Researcher: The target is the LytTR-type domain of the Staphylococcus aureus regulator MW2284: LVGYIDKEIHIINVSDVITFQVINKNVTAITSNQKFKLKLRLYELEKQLPQHFIRISKSEIVNKYYIEKLLLEPNGLIRMYLKDAHYTYSSRRYLKSIKERLSI

The starting antibody Fv is: VH: EVQLVESGAEVKKPGSSVKVSCKASGDSFSLLAISWVRQAPGQGLEWMGGINLIYETTNYAQKFQGRVTITADESTSTAYMELSSLRSEDTAVYYCARLPQPLSSPSVSYDPMLVWGQGTTVTVSS VL: QSALTQPASVSGSLGQSVTISCTGSSSDIGRLGFVSWYQQHPGKAPNLMIYDSTRASGVSNRFSGSKSGNTASLTISGLQAEDEADYYCSSGTSNNEQVFGGGTKLTVL

Folding the sequences together gives this model.
């Protein structure tokens, strides 16, 4: 997977990616210590990724192996705790798919 | 774990500015969100604003809008808070704090402050 | 308008339990974000204790947090002398700001 930091071209190991997000209209891969811009759209990336990458919203795909804990909120959203107390929310639209993909 | 080290104490005159630095250890600075919180002597905690380095966005408390500027220098892993037009009531300890990333939002205002700097005492007196 | 109301002080005896409340308005606080709790000993920076019912790393299981409606609670069981400190709640507002409660001084008798 090819990613960019300014003018630098980096080869990214997909297994090191915690999450893919749309940030300022750019699909961005986030690892434990860096963010990389990609030249793919999120839906194109979703088609290429291994099955342990789960689409959780319009703008985010998460690596399930970095999920430490899930909380079901009273409002129906899933709060996903990632490494180092980082967290994100699934959108309600993706809830059923997430439950199926995580066998919950 | 990321540690935060702040710049030293400052004594300032009314009407001047102060710029407090907050240096982060470790190799993940571009992924941090940093908040600034102050505490006047004998008073509670007051959020001033923050910066989300993943989204490259800033957010300021309305009370400080127009007087506070929060910036970062990724080459030195340092965040800065500058407060202008100082008054005696700006005498306080100024803390920086690291937040987790709200991966679905550019906001810095909802997150717990996981790690705090040691504080920078700013004294404004004539 | 946003404000978090905490009691100015609470006290409890060694080995007992105390609860510190944090009440926000329905328009700004509690329903838009999660509530965090901080402990501050004199002369030191605050430390995160609880974020939305989750204990921060290294925090004793004697500390627990809960929320119901517009009121969050920090409960400390088995009070120890070192628990004597100031405690602050915080939450986000509808204006994308963070607010702190006024703080509660806990005295251990």
């Amino acid at each position: 997977l090819v990613g960019y930091i300014d003018k630098e071209i980096h080869i990214i190991n997909v297994s090191d990616v915690i999450t893919f997000q749309v940030i300022n209209k750019n699909v961005t891969a986030i690892t434990s210590n860096q963010k990389f811009k990609l030249k793919l759209r999120l839906y194109e990336l979703e088609k290429q990724l291994p099955q342990h990458f789960i689409r959780i919203s319009k703008s985010e795909i998460v690596n399930k192996y970095y999920i430490e804990k899930l909380l079901l909120e009273p409002n129906g959203l899933i709060r996903m705790y990632l490494k180092d107390a980082h967290y994100t929310y699934s959108s309600r639209r993706y809830l059923k798919s997430i439950k199926e993909r995580l066998s919950i | 774990e990321v540690q935060l080290v702040e710049s030293g104490a400052e004594v300032k005159k009314p009407g001047s500015s102060v710029k407090v630095s907050c240096k982060a250890s470790g190799d993940s600075f571009s992924l941090l969100a940093i908040s600034w919180v102050r505490q006047a002597p004998g008073q509670g905690l007051e959020w001033m604003g923050g910066i989300n380095l993943i989204y490259e966005t800033t957010n300021y408390a309305q009370k400080f809008q127009g007087r506070v500027t929060i910036t970062a220098d990724e080459s030195t892993s340092t965040a800065y808070m500058e407060l202008s037009s100082l008054r005696s009531e700006d005498t306080a300890v100024y803390y920086c704090a690291r937040l987790p990333q709200p991966l679905s939002s550019p906001s810095v205002s909802y997150d717990p402050m996981l790690v705090w700097g040691q504080g920078t005492t700013v004294t404004v007196s004539s | 308008q946003s404000a978090l109301t905490q009691p100015a002080s609470v006290s409890g005896s060694l080995g007992q339990s105390v609860t510190i409340s944090c009440t926000g308005s329905s328009s700004d606080i509690g329903r838009l974000g999660f509530v965090s709790w901080y402990q501050q000993h004199p002369g030191k920076a605050p430390n995160l204790m609880i974020y939305d019912s989750t204990r921060a790393s290294g925090v004793s299981n004697r500390f627990s947090g809960s929320k119901s409606g517009n009121t969050a609670s920090l409960t400390i069981s088995g009070l120890q002398a070192e628990d004597e400190a100031d405690y602050y709640c915080s939450s986000g507002t509808s204006n994308n700001e963070q607010v702190f409660g006024g703080g509660t001084k806990l005295t251990v008798l």

How does it sit?

Modeller: All structures and binding outcomes here are computed predictions, not measurements. Numbering runs sequentially along each chain, and binder residues carry VH or VL.

VH Leu31 rests against target Ile30 and residues 33 to 35, while CDR-H2 hydrogen-bonds to target Lys35. CDR-H3 lies along target Ala85 to Tyr87, and VL Asp52 forms a salt bridge with target Arg79.

Researcher: Does changing VH serine 30 to glutamate, leucine 53 to glutamine and leucine 103 to arginine improve binding, or is it a liability?

Modeller: It's a large predicted liability. The original residues hydrogen-bond to target Gln34, Lys35 and Tyr87 respectively. No reliable pose emerges afterwards, so the cause is unclear.

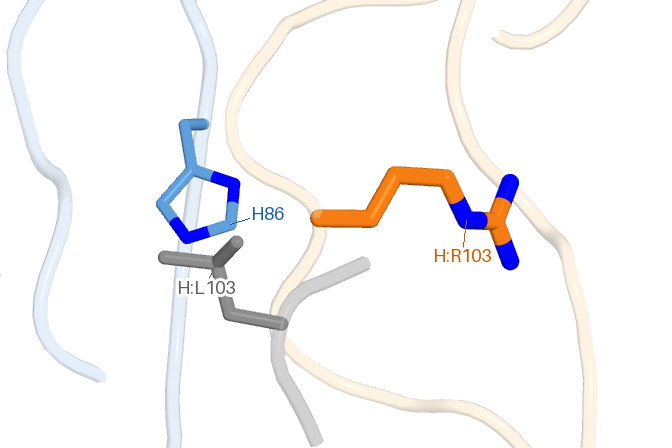
VH leucine 103 to arginine near target His86, with the old binder overlaid on the new pose, the old side chain gray, the new orange and the target blue. In every panel, a dashed line is a polar contact in that particular model; some don't hold up in repeat predictions, and the text doesn't count them.

Researcher: Would dropping VH leucine 103 to tyrosine and leucine 114 to isoleucine, with VL phenylalanine 34 to aspartate, mean missing a better binder?

Modeller: No, predicted binding is about the same. VH Tyr103 reaches target Gln21 and His86 but loses the backbone pairing with Tyr87. VL Asp34 trades packing for a salt bridge to target Arg79, while VH Glu56 loses its own. These changes may cancel.

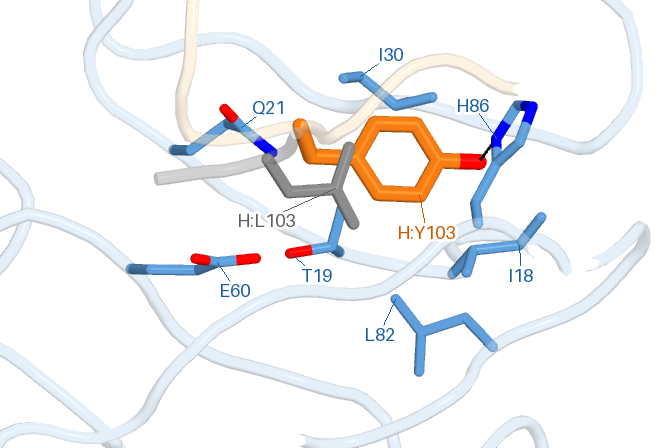
VH leucine 103 to tyrosine among target Gln21, Ile30, Leu82 and His86.

Researcher: How do VH leucine 31 to glutamine, proline 100 to tyrosine and serine 104 to tyrosine affect the bound state?

Modeller: It is predicted to be greatly destabilised. Polar glutamine may suit target Ile30 poorly, and tyrosine may crowd proline's place against target Ala85 and His86, but the new pose is too uncertain to tell.

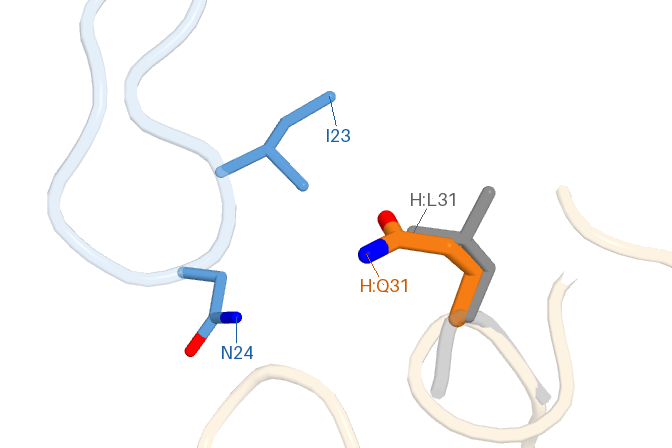
VH leucine 31 to glutamine near target Ile23 and Asn24, with the old binder overlaid.

Researcher: Do VH proline 102 to leucine and leucine 103 to valine help or hurt?

Modeller: Neither; the step is predicted to be neutral. VH Leu102 picks up target Leu82 and its neighbours, while VH Val103 gives up target Leu82 and Tyr87. Packing seems largely to pass between the two positions.

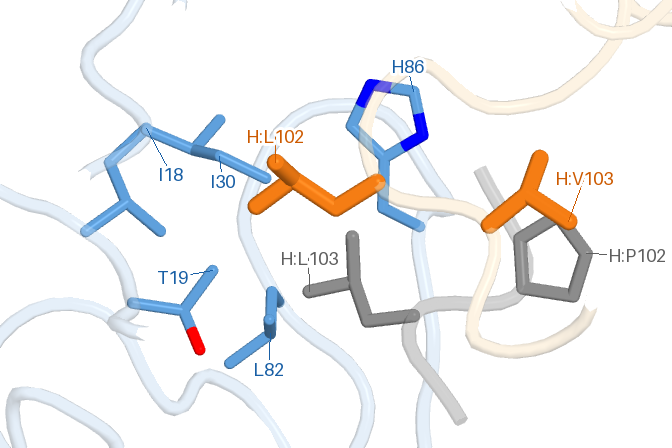
VH proline 102 to leucine and leucine 103 to valine near target Ile30, Leu82 and His86, with the old binder overlaid.

Researcher: Would I miss anything by dropping VH serine 30 to glutamine with serine 104 to valine?

Modeller: No, drop it; predicted binding declines. VH Ser30's hydrogen bond to target Gln34 may be at stake, but there is no dependable pose to check.

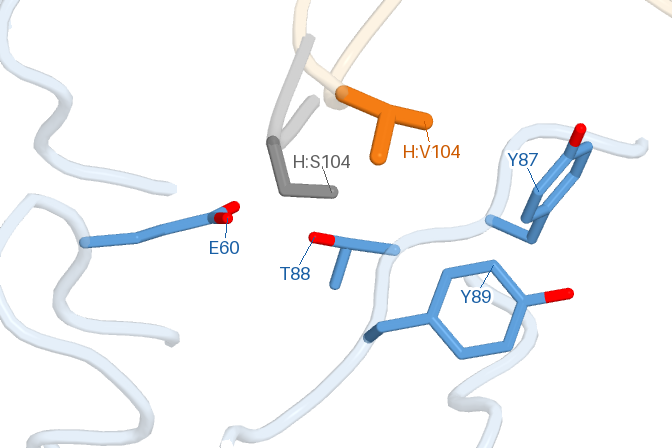
VH serine 104 to valine beside target Glu60, Thr88 and Tyr89.

Researcher: How would you characterise VH proline 102 to asparagine with VL phenylalanine 34 to leucine?

Modeller: The modelled bound state is greatly stabilised, and this replaces the start as the incumbent. VH Asn102 packs against target Tyr87, which proline only grazes, and VH Gln101 gains a backbone pairing with it. VL Leu34 makes less contact than phenylalanine. Removing proline's constraint may let the loop align with the target strand, though neither substitution is isolated.

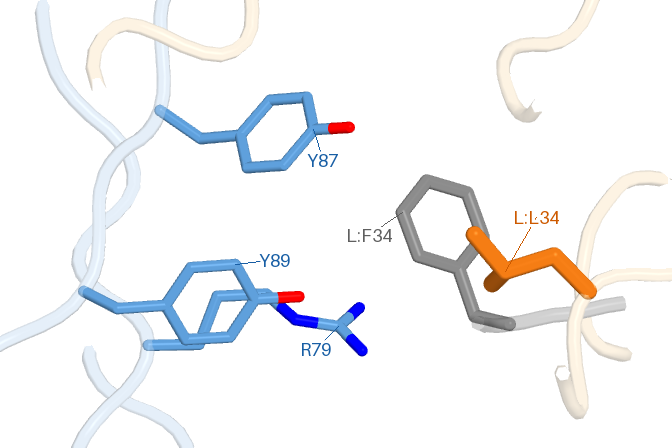
VL phenylalanine 34 to leucine near target Arg79, Tyr87 and Tyr89.

Researcher: Is VH leucine 53 to tryptophan with glutamine 101 to asparagine an improvement or a liability?

Modeller: A large liability, by prediction. VH Trp53 adds packing against target Lys35, but VH Asn101 bonds to target His86 instead of pairing with Tyr87. That lost pairing may outweigh the added surface.

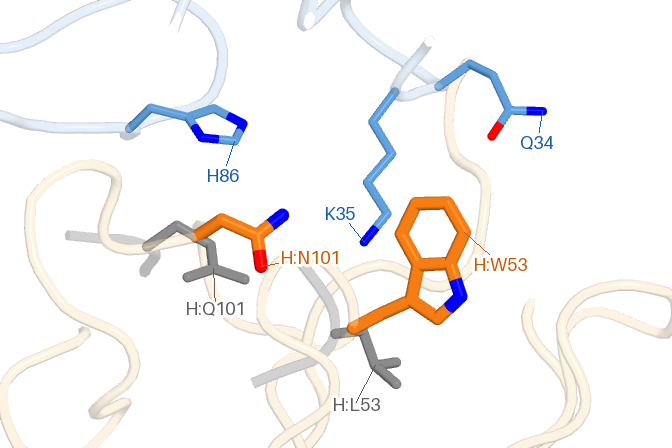
VH glutamine 101 to asparagine and leucine 53 to tryptophan with target Gln34, Lys35 and His86.

Researcher: Would skipping VH glutamine 101 to threonine with asparagine 102 to leucine cost me a better binder?

Modeller: No, expected binding is about level. VH Thr101 pairs with the backbone of target Ala85 and Tyr87, and VH Leu102 extends packing to target Tyr89, while some contacts with target Asn33 disappear. These side chains seem able to vary when the pairing survives.

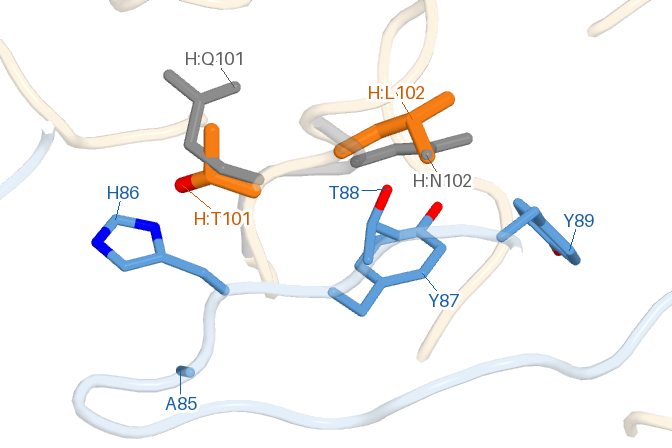
VH glutamine 101 to threonine and asparagine 102 to leucine along target Ala85 to Tyr89.

Researcher: What do VH serine 30 to aspartate, leucine 31 to alanine and isoleucine 54 to tryptophan do to the bound state?

Modeller: They are predicted to destabilise it severely, leaving no trustworthy pose. VH Leu31 and Ile54 both cover target Ile30 in the incumbent, so shrinking one and enlarging the other may spoil that fit.

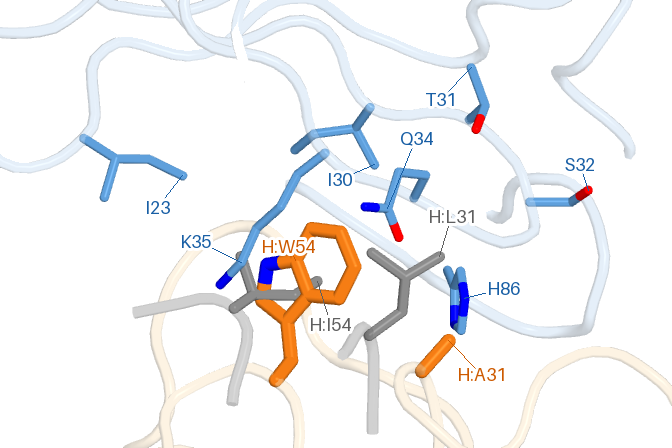
VH leucine 31 to alanine and isoleucine 54 to tryptophan around target Ile23, Ile30 and Lys35.

Researcher: Do VH glutamate 56 to glycine, proline 100 to leucine and aspartate 111 to asparagine help or hurt?

Modeller: They improve predicted binding, and all join the incumbent. VH Gly56 forfeits the salt bridge to target Lys35. VH Leu100 still packs against target Ala85 and Tyr87, and VH Asn111 keeps the hydrogen bond to the latter. VH Gln101 adds a backbone pairing with target Ala85, so a closer strand fit may be responsible.

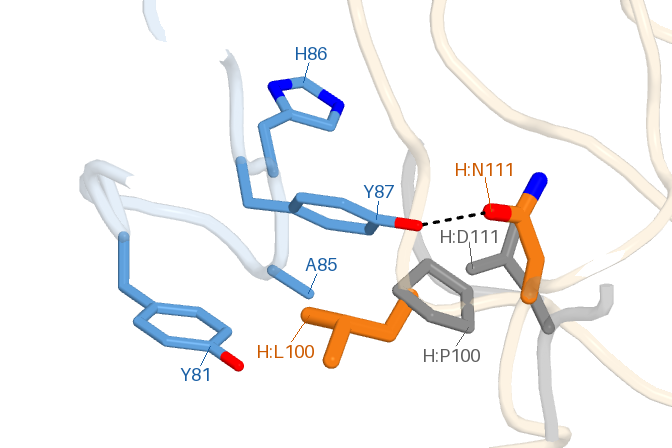
VH proline 100 to leucine and aspartate 111 to asparagine near target Ala85 and Tyr87.

Researcher: If I drop VL aspartate 28 to asparagine with glycine 33 to serine, do I miss a better binder?

Modeller: No, it is predicted to bind about the same. Neither position holds a lasting target contact before or after, although nearby VL Leu32 gains packing against target Asn75.

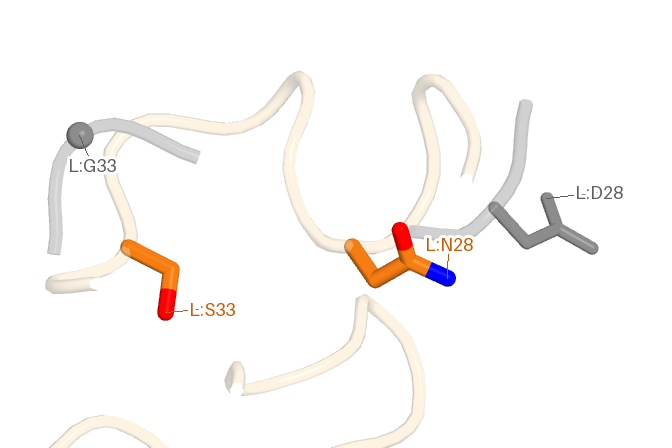
VL glycine 33 to serine and aspartate 28 to asparagine, with the old binder overlaid and no target residue close enough to draw.

Researcher: What is the impact of VH arginine 98 to tyrosine with asparagine 102 to tyrosine?

Modeller: The modelled complex is destabilised. VH Tyr102 adds packing against target Thr88, but VH Tyr98 loses arginine's hydrogen bond to the target Asp84 backbone, and VH Asn111 releases target Tyr87. Those bonds may matter more.

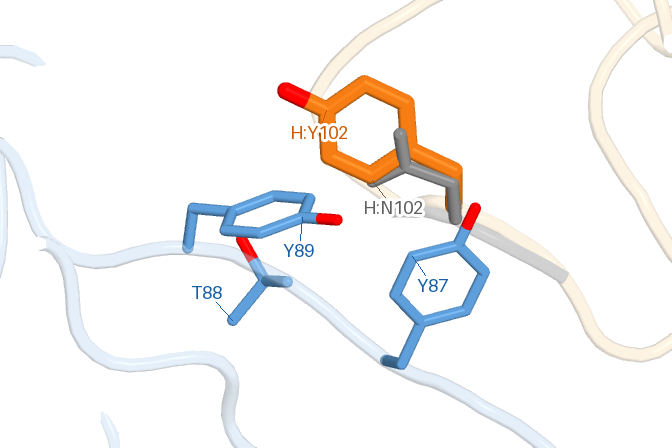
VH asparagine 102 to tyrosine against target Tyr87, Thr88 and Tyr89.

Researcher: Does VH isoleucine 54 to tyrosine with leucine 114 to valine improve binding, or is it a liability?

Modeller: It's a major predicted liability. VH Tyr54 gains target Gln21 and Ile30, but VH Leu31 and Tyr55 lose their packing against target Ile30 and Ile23 respectively. The ring may displace its neighbours. VH position 114 only brushes target Ala85 either way.

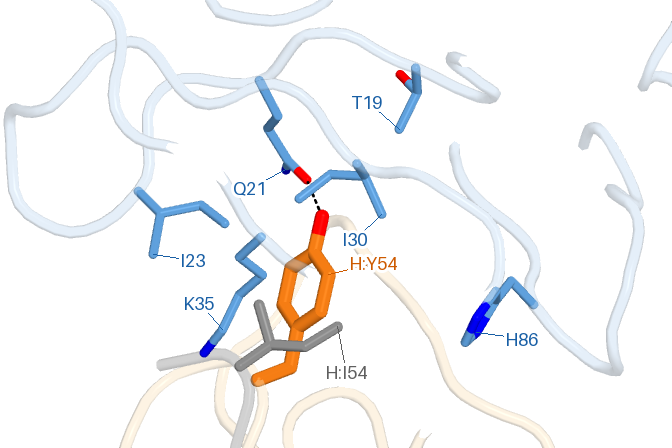
VH isoleucine 54 to tyrosine among target Gln21, Ile23, Ile30 and Lys35.

Researcher: Would omitting VH arginine 98 to phenylalanine with VL aspartate 52 to tyrosine lose a better binder?

Modeller: No, computed binding declines. VH Phe98 packs against target Ala85 and VL Tyr52 against target Arg79 and Tyr87, but the bond to target Asp84 and the salt bridge to Arg79 go. Aromatic contact appears a poor replacement for these polar links.

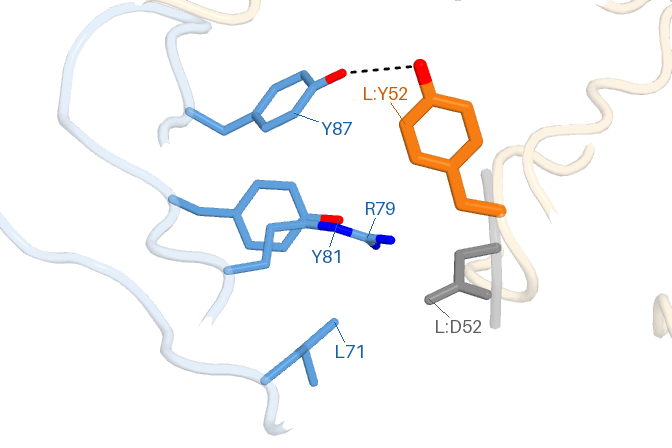
VL aspartate 52 to tyrosine near target Arg79, Tyr81 and Tyr87.

Researcher: How does the bound state respond to VH tyrosine 110 to serine with VL aspartate 28 to asparagine?

Modeller: It is slightly stabilised in the prediction, so both are kept. VH position 110 still only grazes target Tyr87, and VL Asn28 has no stable contact. VH Ile54 regains target Ile30, but the substituted residues offer no direct explanation.

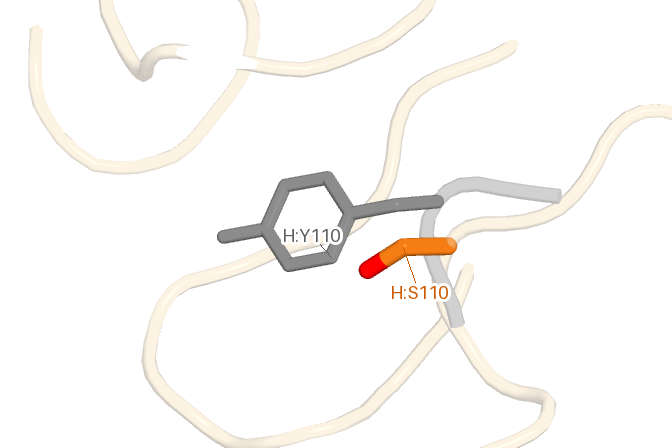
VH tyrosine 110 to serine, with no target residue close enough to draw.

Researcher: Which design is best overall?

Modeller: That incumbent, predicted to bind far better than the start, with a confident interface. It carries VH Gly56, Leu100, Asn102, Ser110 and Asn111, plus VL Asn28 and Leu34: VH: EVQLVESGAEVKKPGSSVKVSCKASGDSFSLLAISWVRQAPGQGLEWMGGINLIYGTTNYAQKFQGRVTITADESTSTAYMELSSLRSEDTAVYYCARLLQNLSSPSVSSNPMLVWGQGTTVTVSS VL: QSALTQPASVSGSLGQSVTISCTGSSSNIGRLGLVSWYQQHPGKAPNLMIYDSTRASGVSNRFSGSKSGNTASLTISGLQAEDEADYYCSSGTSNNEQVFGGGTKLTVL

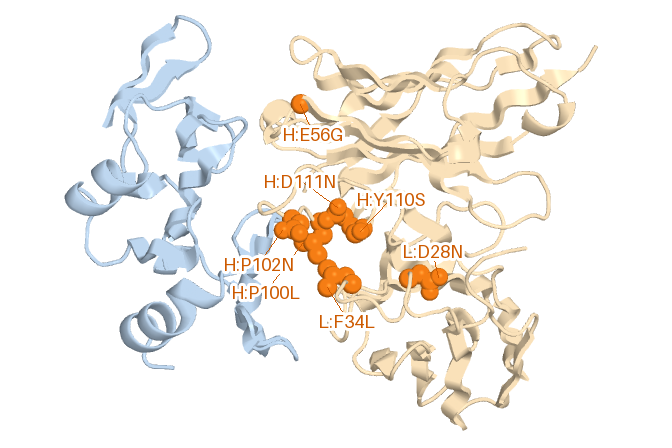
The final complex, with the target pale blue, the binder pale orange and side chains that differ from the start as orange spheres.

Researcher: What does this target want from a binder?

Modeller: The predictions favor a CDR-H3 that pairs backbone to backbone with target Ala85 and Tyr87. Glutamine or threonine serves at VH 101, asparagine or leucine at VH 102, and leucine at VH 100 and 103. They also favor aliphatic VH Leu31 and Ile54 over target Ile30, with VH Tyr55 against target Ile23. Polar links complete the site: VH Ser30 to target Gln34, VH Arg98 to target Asp84, VH Asn111 to target Tyr87, and VL Asp52 to target Arg79. The VH Glu56 salt bridge appears dispensable.

They disfavor aromatics at VH 53, 54 and 98, and replacing VH Ser30, VH Leu31 or VL Asp52. Each of those substitutions comes with others, so these cautions are inferences.